The starting design is a nanobody against a DsrE/DsrF-like family protein from Micrococcaceae.

Target sequence: MTWRLLLHLAGPGTEPFPDVATALQVARNAHERMSDTIVEVIVQGPSVSQLAADGKHAPDIAALHGIPGICITACANSLHAAGLAPDALVEGVAVVPAAIAHLAQRQHDGAAYVRL

Starting nanobody: QVQLVESGGGLVQAGGSLRLSCAASGSYFWGWARGWYRQAPGKQRELVAAISNGGRTKYADSVKGRFTISRGNAKNTVYLQMNSLSVEDTAVYYCAASPFWGPASWSIEELYAYWGQGTQVTVSS

A model of the two together, with the target as the first chain:
Amino acid sequence: MTWRLLLHLAGPGTEPFPDVATALQVARNAHERMSDTIVEVIVQGPSVSQLAADGKHAPDIAALHGIPGICITACANSLHAAGLAPDALVEGVAVVPAAIAHLAQRQHDGAAYVRL
Amino acid sequence: QVQLVESGGGLVQAGGSLRLSCAASGSYFWGWARGWYRQAPGKQRELVAAISNGGRTKYADSVKGRFTISRGNAKNTVYLQMNSLSVEDTAVYYCAASPFWGPASWSIEELYAYWGQGTQVTVSS
């Protein structure tokens, strides 16, 4: 049975709150410990700036290239509020129109949800 | 609501060419991978080709060199150019979209969130 896990990163991304690197580590741990788990990291709010291709988290995001079953998505509304164009994101970051609507639809489809 | 709609299927003689199109509506697909799968009668559905938002591609060995996947200018339309067709290419062709990254993910059918209804391609001898 394949589990779908949604990891919602919606905080500021500064201490004491988790950042993108922490969210990706949680995703990797869940994927490794929960066999047959598909993990989606959904980034909303100010933390979307941490998905920029010229940012310090770019290597952590790029490391997902070799791991099937983990994806990272960004809220388009949050990107707009941050003034960050989608083409400025690390390659492989997918964009959804609104994080809340995406999360609701995935949970309606049976995904488990965890706020980080 | 997201919809993927294929077009361009039909009947073609062996050695001929077809171009399939997949239009997306109702959603913003920036960063999503797009793929073409096919299912011949009595066979499992298989990856044909996939393309990332940035243009990185993956092809099944059976179509490499004959088929080309590409994205249109607006990047919500994806094309599959099929050349040198043979009877073994006869199948229903489906387009699909995945938020998952990388060629290893693109061959995993379960990672595609949205699928078209399919278009028939028939290659006659």
């Amino acid at each position: 049975m394949t589990w779908r896990l949604l990891l919602h990163l919606a905080g500021p991304g500064t201490e004491p709150f988790p950042d993108v690197a922490t969210a990706l580590q949680v995703a990797r741990n869940a994927h490794e410990r929960m066999s047959d788990t598909i993990v989606e990291v959904i980034v909303q709010g100010p933390s979307v700036s941490q998905l920029a291709a010229d940012g310090k988290h770019a290597p952590d995001i790029a490391a997902l290239h070799g791991i099937p079953g983990i994806c990272i998505t960004a809220c388009a509304n949050s990107l707009h509020a941050a003034g960050l164009a989608p083409d400025a994101l690390v390659e492989g970051v997918a964009v959804v129109p609104a994080a809340i609507a995406h999360l609701a639809q995935r949970q309606h489809d049976g995904a488990a949800y965890v706020r980080l | 609501q997201v919809q993927l709609v294929e077009s361009g299927g039909g009947l073609v003689q062996a050695g001929g060419s077809l171009r399939l199109s997949c239009a997306a509506s109702g959603s913003y697909f920036w960063g999503w991978a797009r793929g073409w799968y096919r299912q011949a009668p009595g066979k499992q559905r298989e990856l044909v080709a996939a393309i990332s938002n940035g243009g990185r591609t993956k092809y099944a060995d059976s179509v490499k060199g004959r088929f080309t996947i590409s994205r249109g200018n607006a990047k919500n339309t994806v094309y599959l150019q099929m050349n040198s067709l043979s009877v073994e290419d006869t199948a229903v062709y489906y387009c699909a979209a995945s938020p998952f990254w990388g060629p290893a993910s693109w061959s995993i059918e379960e990672l595609y969130a949205y699928w078209g209804q399919g278009t028939q391609v028939t290659v006659s001898s």

Residues are numbered sequentially along each chain, not by an antibody scheme. In the nanobody's CDR1, Y28, W30 and W32 gather around the target strand containing V95. In CDR3, P99, F100 and L111 cover the region of target I38 and G69 to C71, W101 lies against target H65, E91 and G92, and E110 forms a backbone hydrogen bond with target R4. All structures and changes in binding described here are computed, not measured.

Mutant W32D replaces a tryptophan that rests on target A94 and V96 and hydrogen-bonds to the V95 backbone. Computed binding goes down sharply from the baseline, the starting design. No reliable pose emerges, probably because a small, charged aspartate cannot cover this nonpolar strand surface.

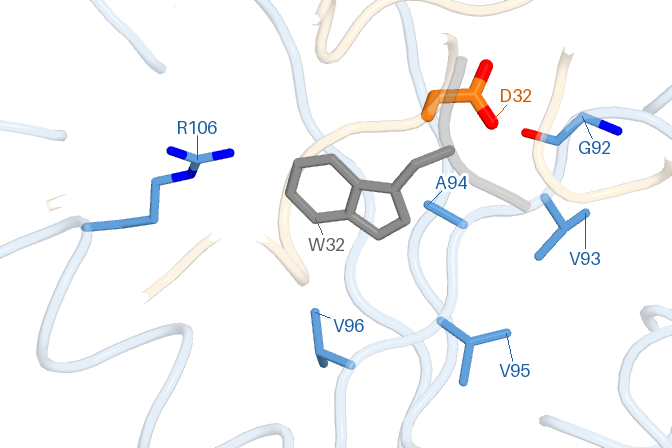
W32D is shown near target A94, V95 and V96, with the old side chain gray, the new one orange and target residues blue. In every panel, a dashed line is a polar contact in that particular model; the description keeps to bonds found in a majority of the models.

Y28F/W30H/G102S/A104G alters two aromatics that together touch target A76, P86, D87 and V95, and two small residues that graze target H65 and P68. The combination is predicted to be strongly deleterious. Its placement is uncertain, so contacts cannot identify the cause.

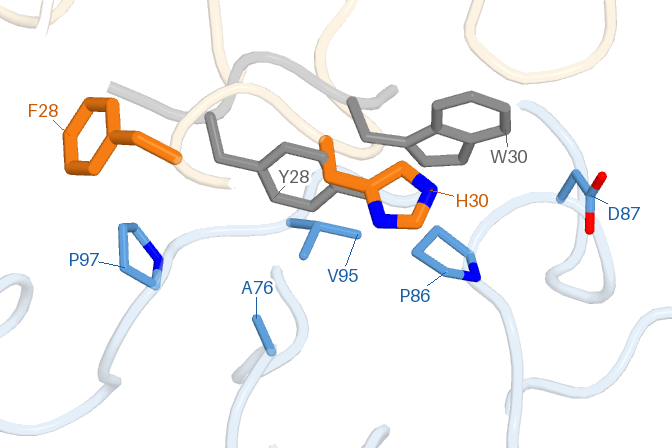
W30H and Y28F appear beside target A76, P86, D87 and V95.

N53S/G54R changes two CDR2 residues with no lasting target contact. Computed binding goes up, and this mutant becomes the baseline. S53 stays unengaged, but R54 hydrogen-bonds to the backbone of target L89 and lies against E91. Arginine's reach and positive charge plausibly suit this acidic neighborhood, although the two mutations are not tested separately.

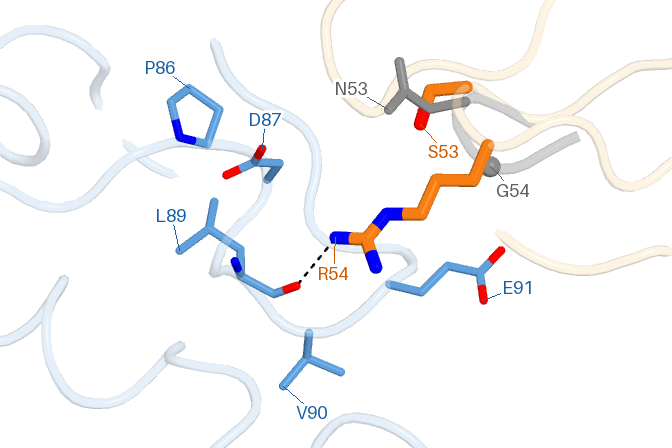
G54R and N53S are shown with target D87, L89 and E91.

G31F/R54F/E110R/Y114T replaces that arginine and three residues in light contact: G31 with target V93 and A94, E110 with target R4 and I38, and Y114 with target R106. It is far inferior by the score and has no dependable pose. Crowding at position 31 or loss of the arginine's hydrogen bond could contribute.

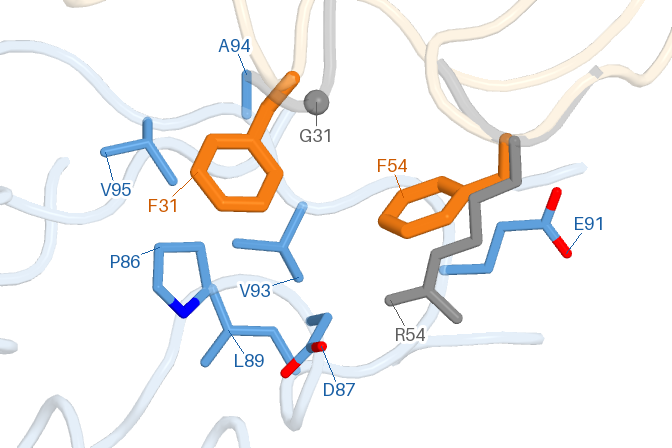
G31F and R54F are laid onto the baseline pose near target L89, E91, V93 and A94.

In Y28D/W101F/S105T/L111E, the original Y28 meets target A76 and V95, W101 meets target H65, E91 and G92, S105 brushes target I67 to G69, and L111 covers target I38 and G69. Computed binding falls steeply. The pose is unresolved, but placing two carboxylates at largely nonpolar contacts is a likely cost.

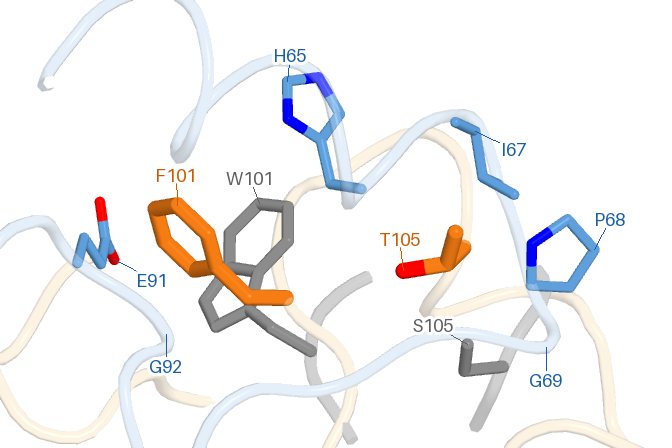
W101F and S105T appear with target H65, P68, E91 and G92.

W30V/S52N/F100P/W101H changes W30 on target P86, D87 and V95, S52 at the edge of target E91, F100 on target I38 and G69 to C71, and W101 on target H65, E91 and G92. It is predicted to be severely deleterious. No convincing complex forms, perhaps because three large aromatic surfaces shrink at once.

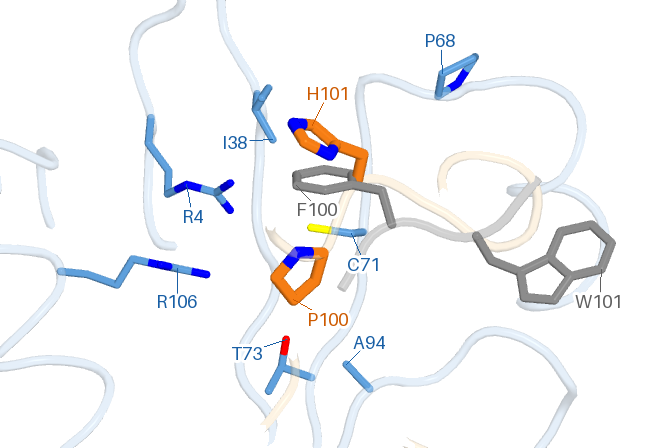
F100P and W101H are shown with target I38, P68 and C71.

W30K/G31E replaces W30, whose backbone pairs with that of target V95, and a glycine skimming target V93 and A94. The mutant is much inferior by the score and cannot be placed reliably. Two charged side chains may be poorly suited to this nonpolar stretch.

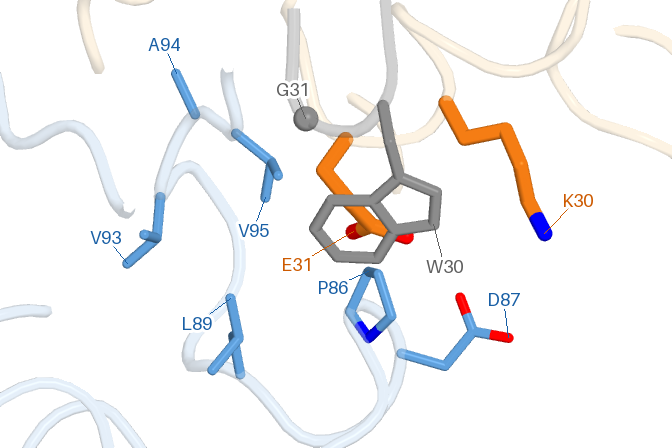
W30K and G31E appear near target P86, V93, A94 and V95.

W32I/W101E exchanges the tryptophan on target A94 to V96 and the one on target H65, E91 and G92. Computed binding goes down greatly, leaving no trustworthy pose. Isoleucine has no side-chain hydrogen-bond donor, and glutamate may repel target E91; either could matter.

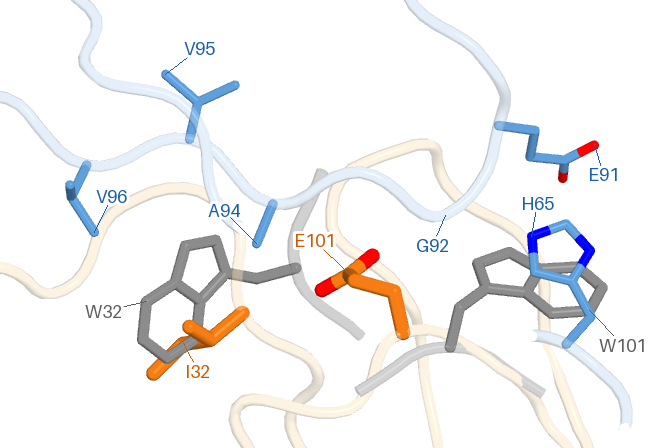
W101E and W32I are shown with target H65, E91, A94 and V95.

A33T/W101F alters an alanine without steady target contact and the tryptophan against target H65, E91 and G92. The pair is predicted to be deleterious. T33 remains unengaged, F101 keeps the same partners, and binder R56 gains a salt bridge with target E91. These contacts do not explain the decline, though the smaller ring may cover the site less fully.

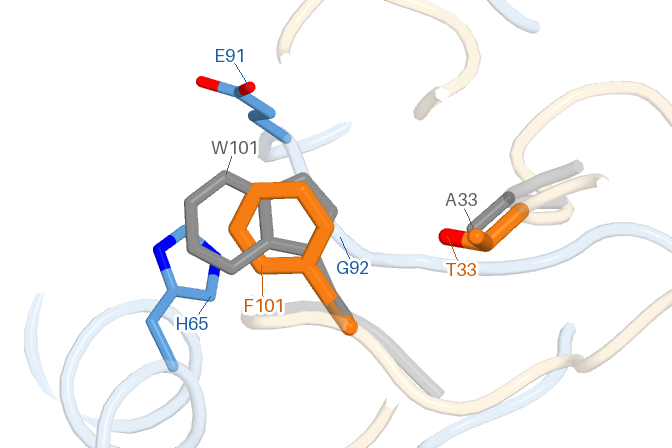
W101F and A33T appear with target H65, E91 and G92.

Y28D/W30H/W101F/A104R changes both aromatics packed against target V95, the tryptophan beside target H65, and an alanine resting on target P68. By the score it is far inferior. H30 and F101 keep their partners, but D28 leaves target A76 and V95, R104 only grazes target G66 and P68, and binder L111 shifts from target G69 to P68. Several losses of nonpolar packing may add up.

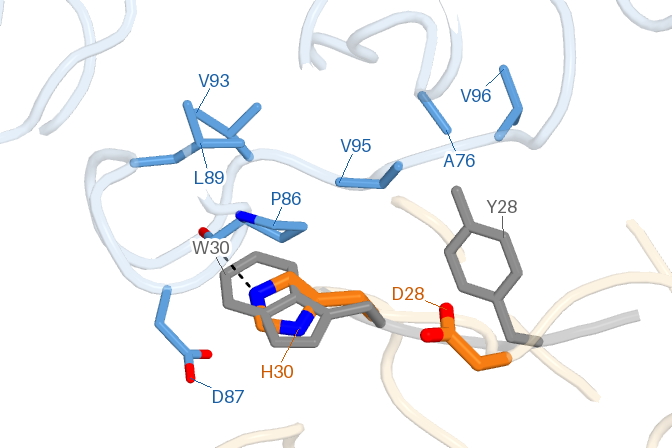
W30H and Y28D are shown beside target A76, P86, D87 and V95.

A113D replaces a CDR3 alanine that scarcely reaches target R106. The mutation is predicted to be beneficial and joins the baseline. D113 forms a salt bridge with that helix arginine, while binder Y28 loses its contacts with target A76 and V95. Because this mutation stands alone, the gain belongs to it, and the charge pair is the likely reason.

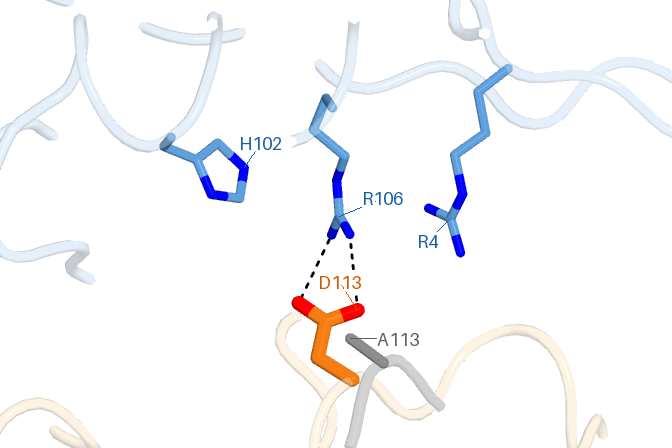
A113D appears with target R4, H102 and R106.

In F29L/W30H/K58A/E109A, only W30 starts with steady contacts, touching target P86, D87 and V95 and hydrogen-bonding to the backbones of P86 and V95. The mutant is superior by the score, and all four mutations are carried forward. H30 retains packing on target P86 and V95 and the V95 backbone bond, but not the D87 contact or P86 bond. Binder E110 also loses its bond to target R4. The contacts leave the gain unexplained, and no single mutation can be credited.

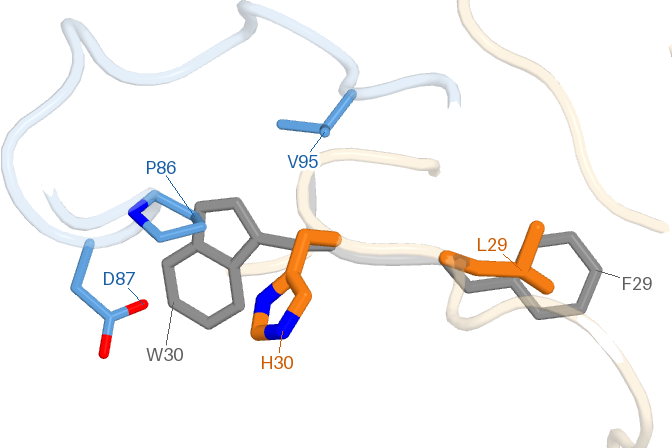
W30H and F29L are shown near target P86, D87 and V95.

S27N/F100K/W101Y/D113F changes an unengaged serine, F100 on target I38 and G69 to C71, W101 beside target H65, and the aspartate paired with target R106. Computed binding drops heavily, with no credible pose. Removing the salt bridge and putting a charge on a nonpolar patch are both plausible causes.

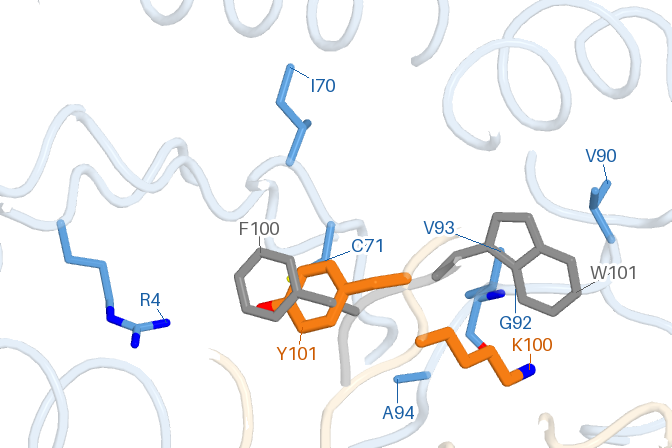
F100K and W101Y are laid onto the baseline pose near target I70, C71 and G92.

S27L/F100L/W101S/S105N alters the same serine and aromatic pair, plus S105, which hydrogen-bonds to the backbone of target G69. It is predicted to be highly deleterious. L27 reaches target P97, and N105 keeps the bond while touching target P68. However, L100 and binder E110 lose target I38, and S101 merely brushes target H65 and G92. The added peripheral contacts apparently cannot replace two rings.

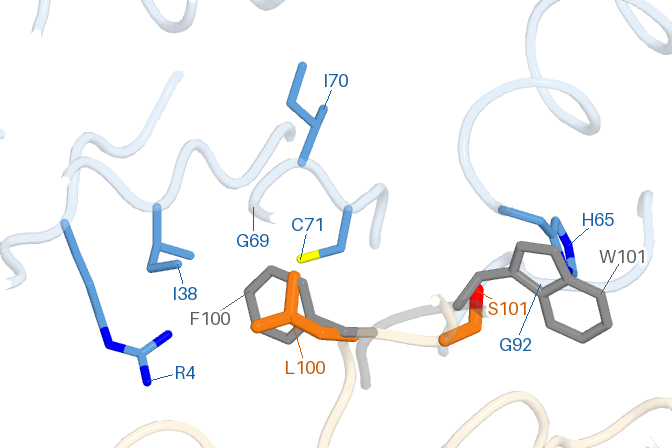
F100L and W101S appear with target I38, H65, C71 and G92.

F100Y/W101P/A104V/L111F changes F100 and L111, both on target I38, W101 on target H65, E91 and G92, and A104 on target P68. It is far inferior by the score, and its pose is uncertain. Proline may distort CDR3, or the three enlarged side chains may crowd the interface.

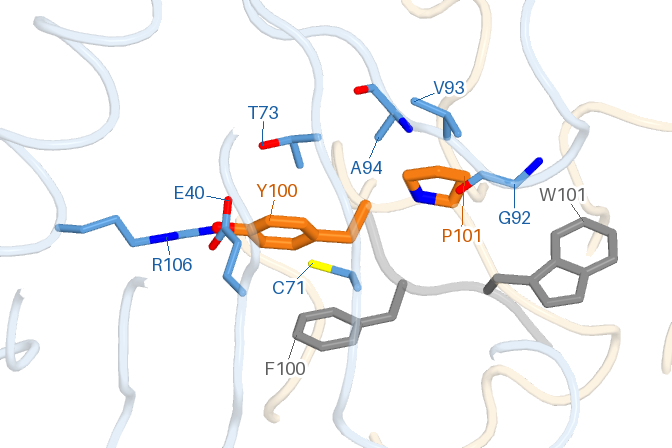
F100Y and W101P are laid onto the baseline pose near target C71, G92 and A94.

F100Q/A104V replaces the ring on target I38 and G69 to C71 and the alanine on target P68. Computed binding goes down. V104 keeps its partner, but Q100 holds only target G69, hydrogen-bonding to its backbone. Binder S105 loses its own bond there, and binder E110 leaves target I38. Binder L111 gains target P68 and G69, and D113 gains a salt bridge to target R4, yet these seem not to repay the lost aromatic packing.

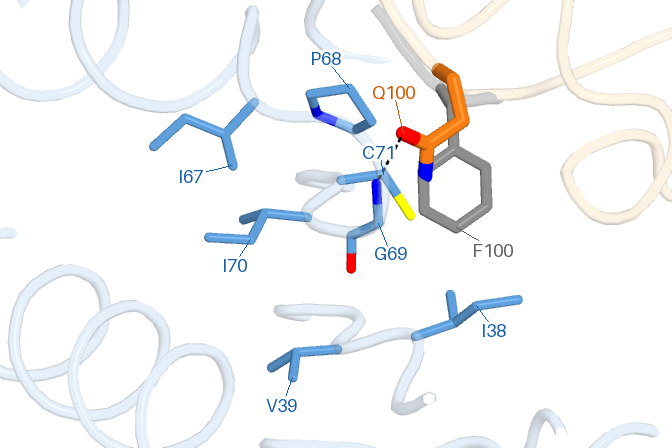
F100Q is shown with target I38, G69, I70 and C71.

In W32Y/W101T/I108Y/L111Y, the original W32 touches target A94 and bonds to V95, W101 covers target H65, E91 and G92, I108 grazes target P68, and L111 rests on target I38. Computed binding goes down sharply. Y32 lacks the hydrogen bond, T101 keeps only target G92, Y108 is unengaged, and binder E110 leaves target I38. Y111 adds target P68 and G69, and binder D113 pairs with target R4, but losing both tryptophans probably outweighs these gains.

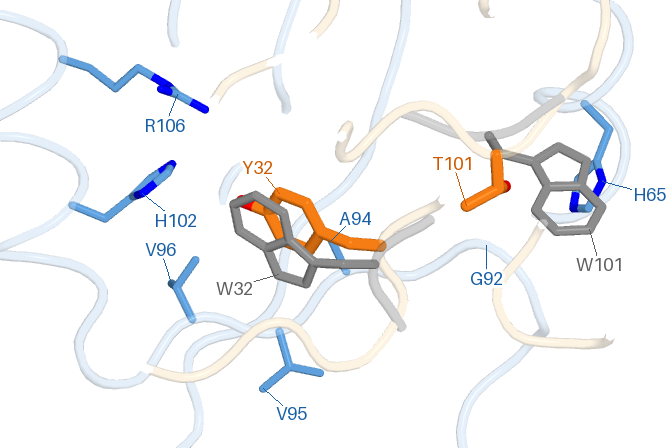
W101T and W32Y appear beside target H65, G92, A94 and V95.

The best design overall carries F29L/W30H/N53S/G54R/K58A/E109A/A113D. It is far superior to the starting nanobody by the score, and its interface is predicted with confidence.

Final sequence: QVQLVESGGGLVQAGGSLRLSCAASGSYLHGWARGWYRQAPGKQRELVAAISSRGRTAYADSVKGRFTISRGNAKNTVYLQMNSLSVEDTAVYYCAASPFWGPASWSIAELYDYWGQGTQVTVSS

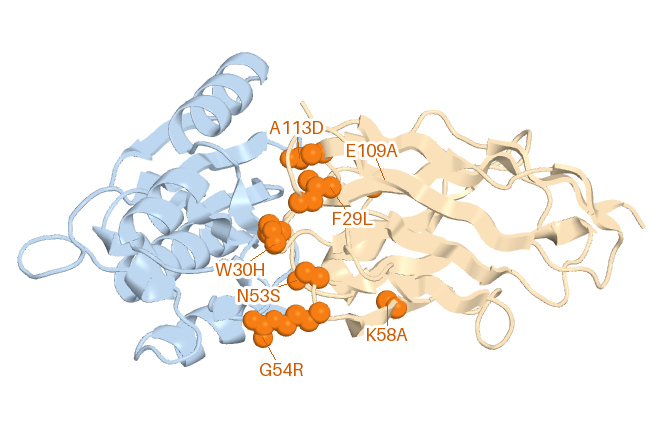
The whole final complex shows the target in pale blue and the binder in pale orange, with side chains that differ from the start as orange spheres.

Against this target, the predictions favor three aromatic anchors on the binder. W32 covers target A94 and hydrogen-bonds to the V95 backbone, F100 spans target I38 and G69 to C71, and W101 lies across target H65, E91 and G92. Every mutant altering one of them has lower computed binding, although only W32 is tested alone. Binder position 30 pairs with target V95 through its backbone and can hold tryptophan or, in a suitable combination, histidine. Binder P99, A104, E110 and L111 supply supporting packing, and S105 bonds to the backbone of target G69.

Around this core, the predictions favor complementary polar partners: aspartate at binder position 113 for target R106, and arginine at 54, introduced alongside S53, for target E91 and the backbones of D87 and L89. They disfavor designs that shrink the aromatic anchors, put proline in their place, or bring charge onto the nonpolar patches, even when new contacts appear elsewhere.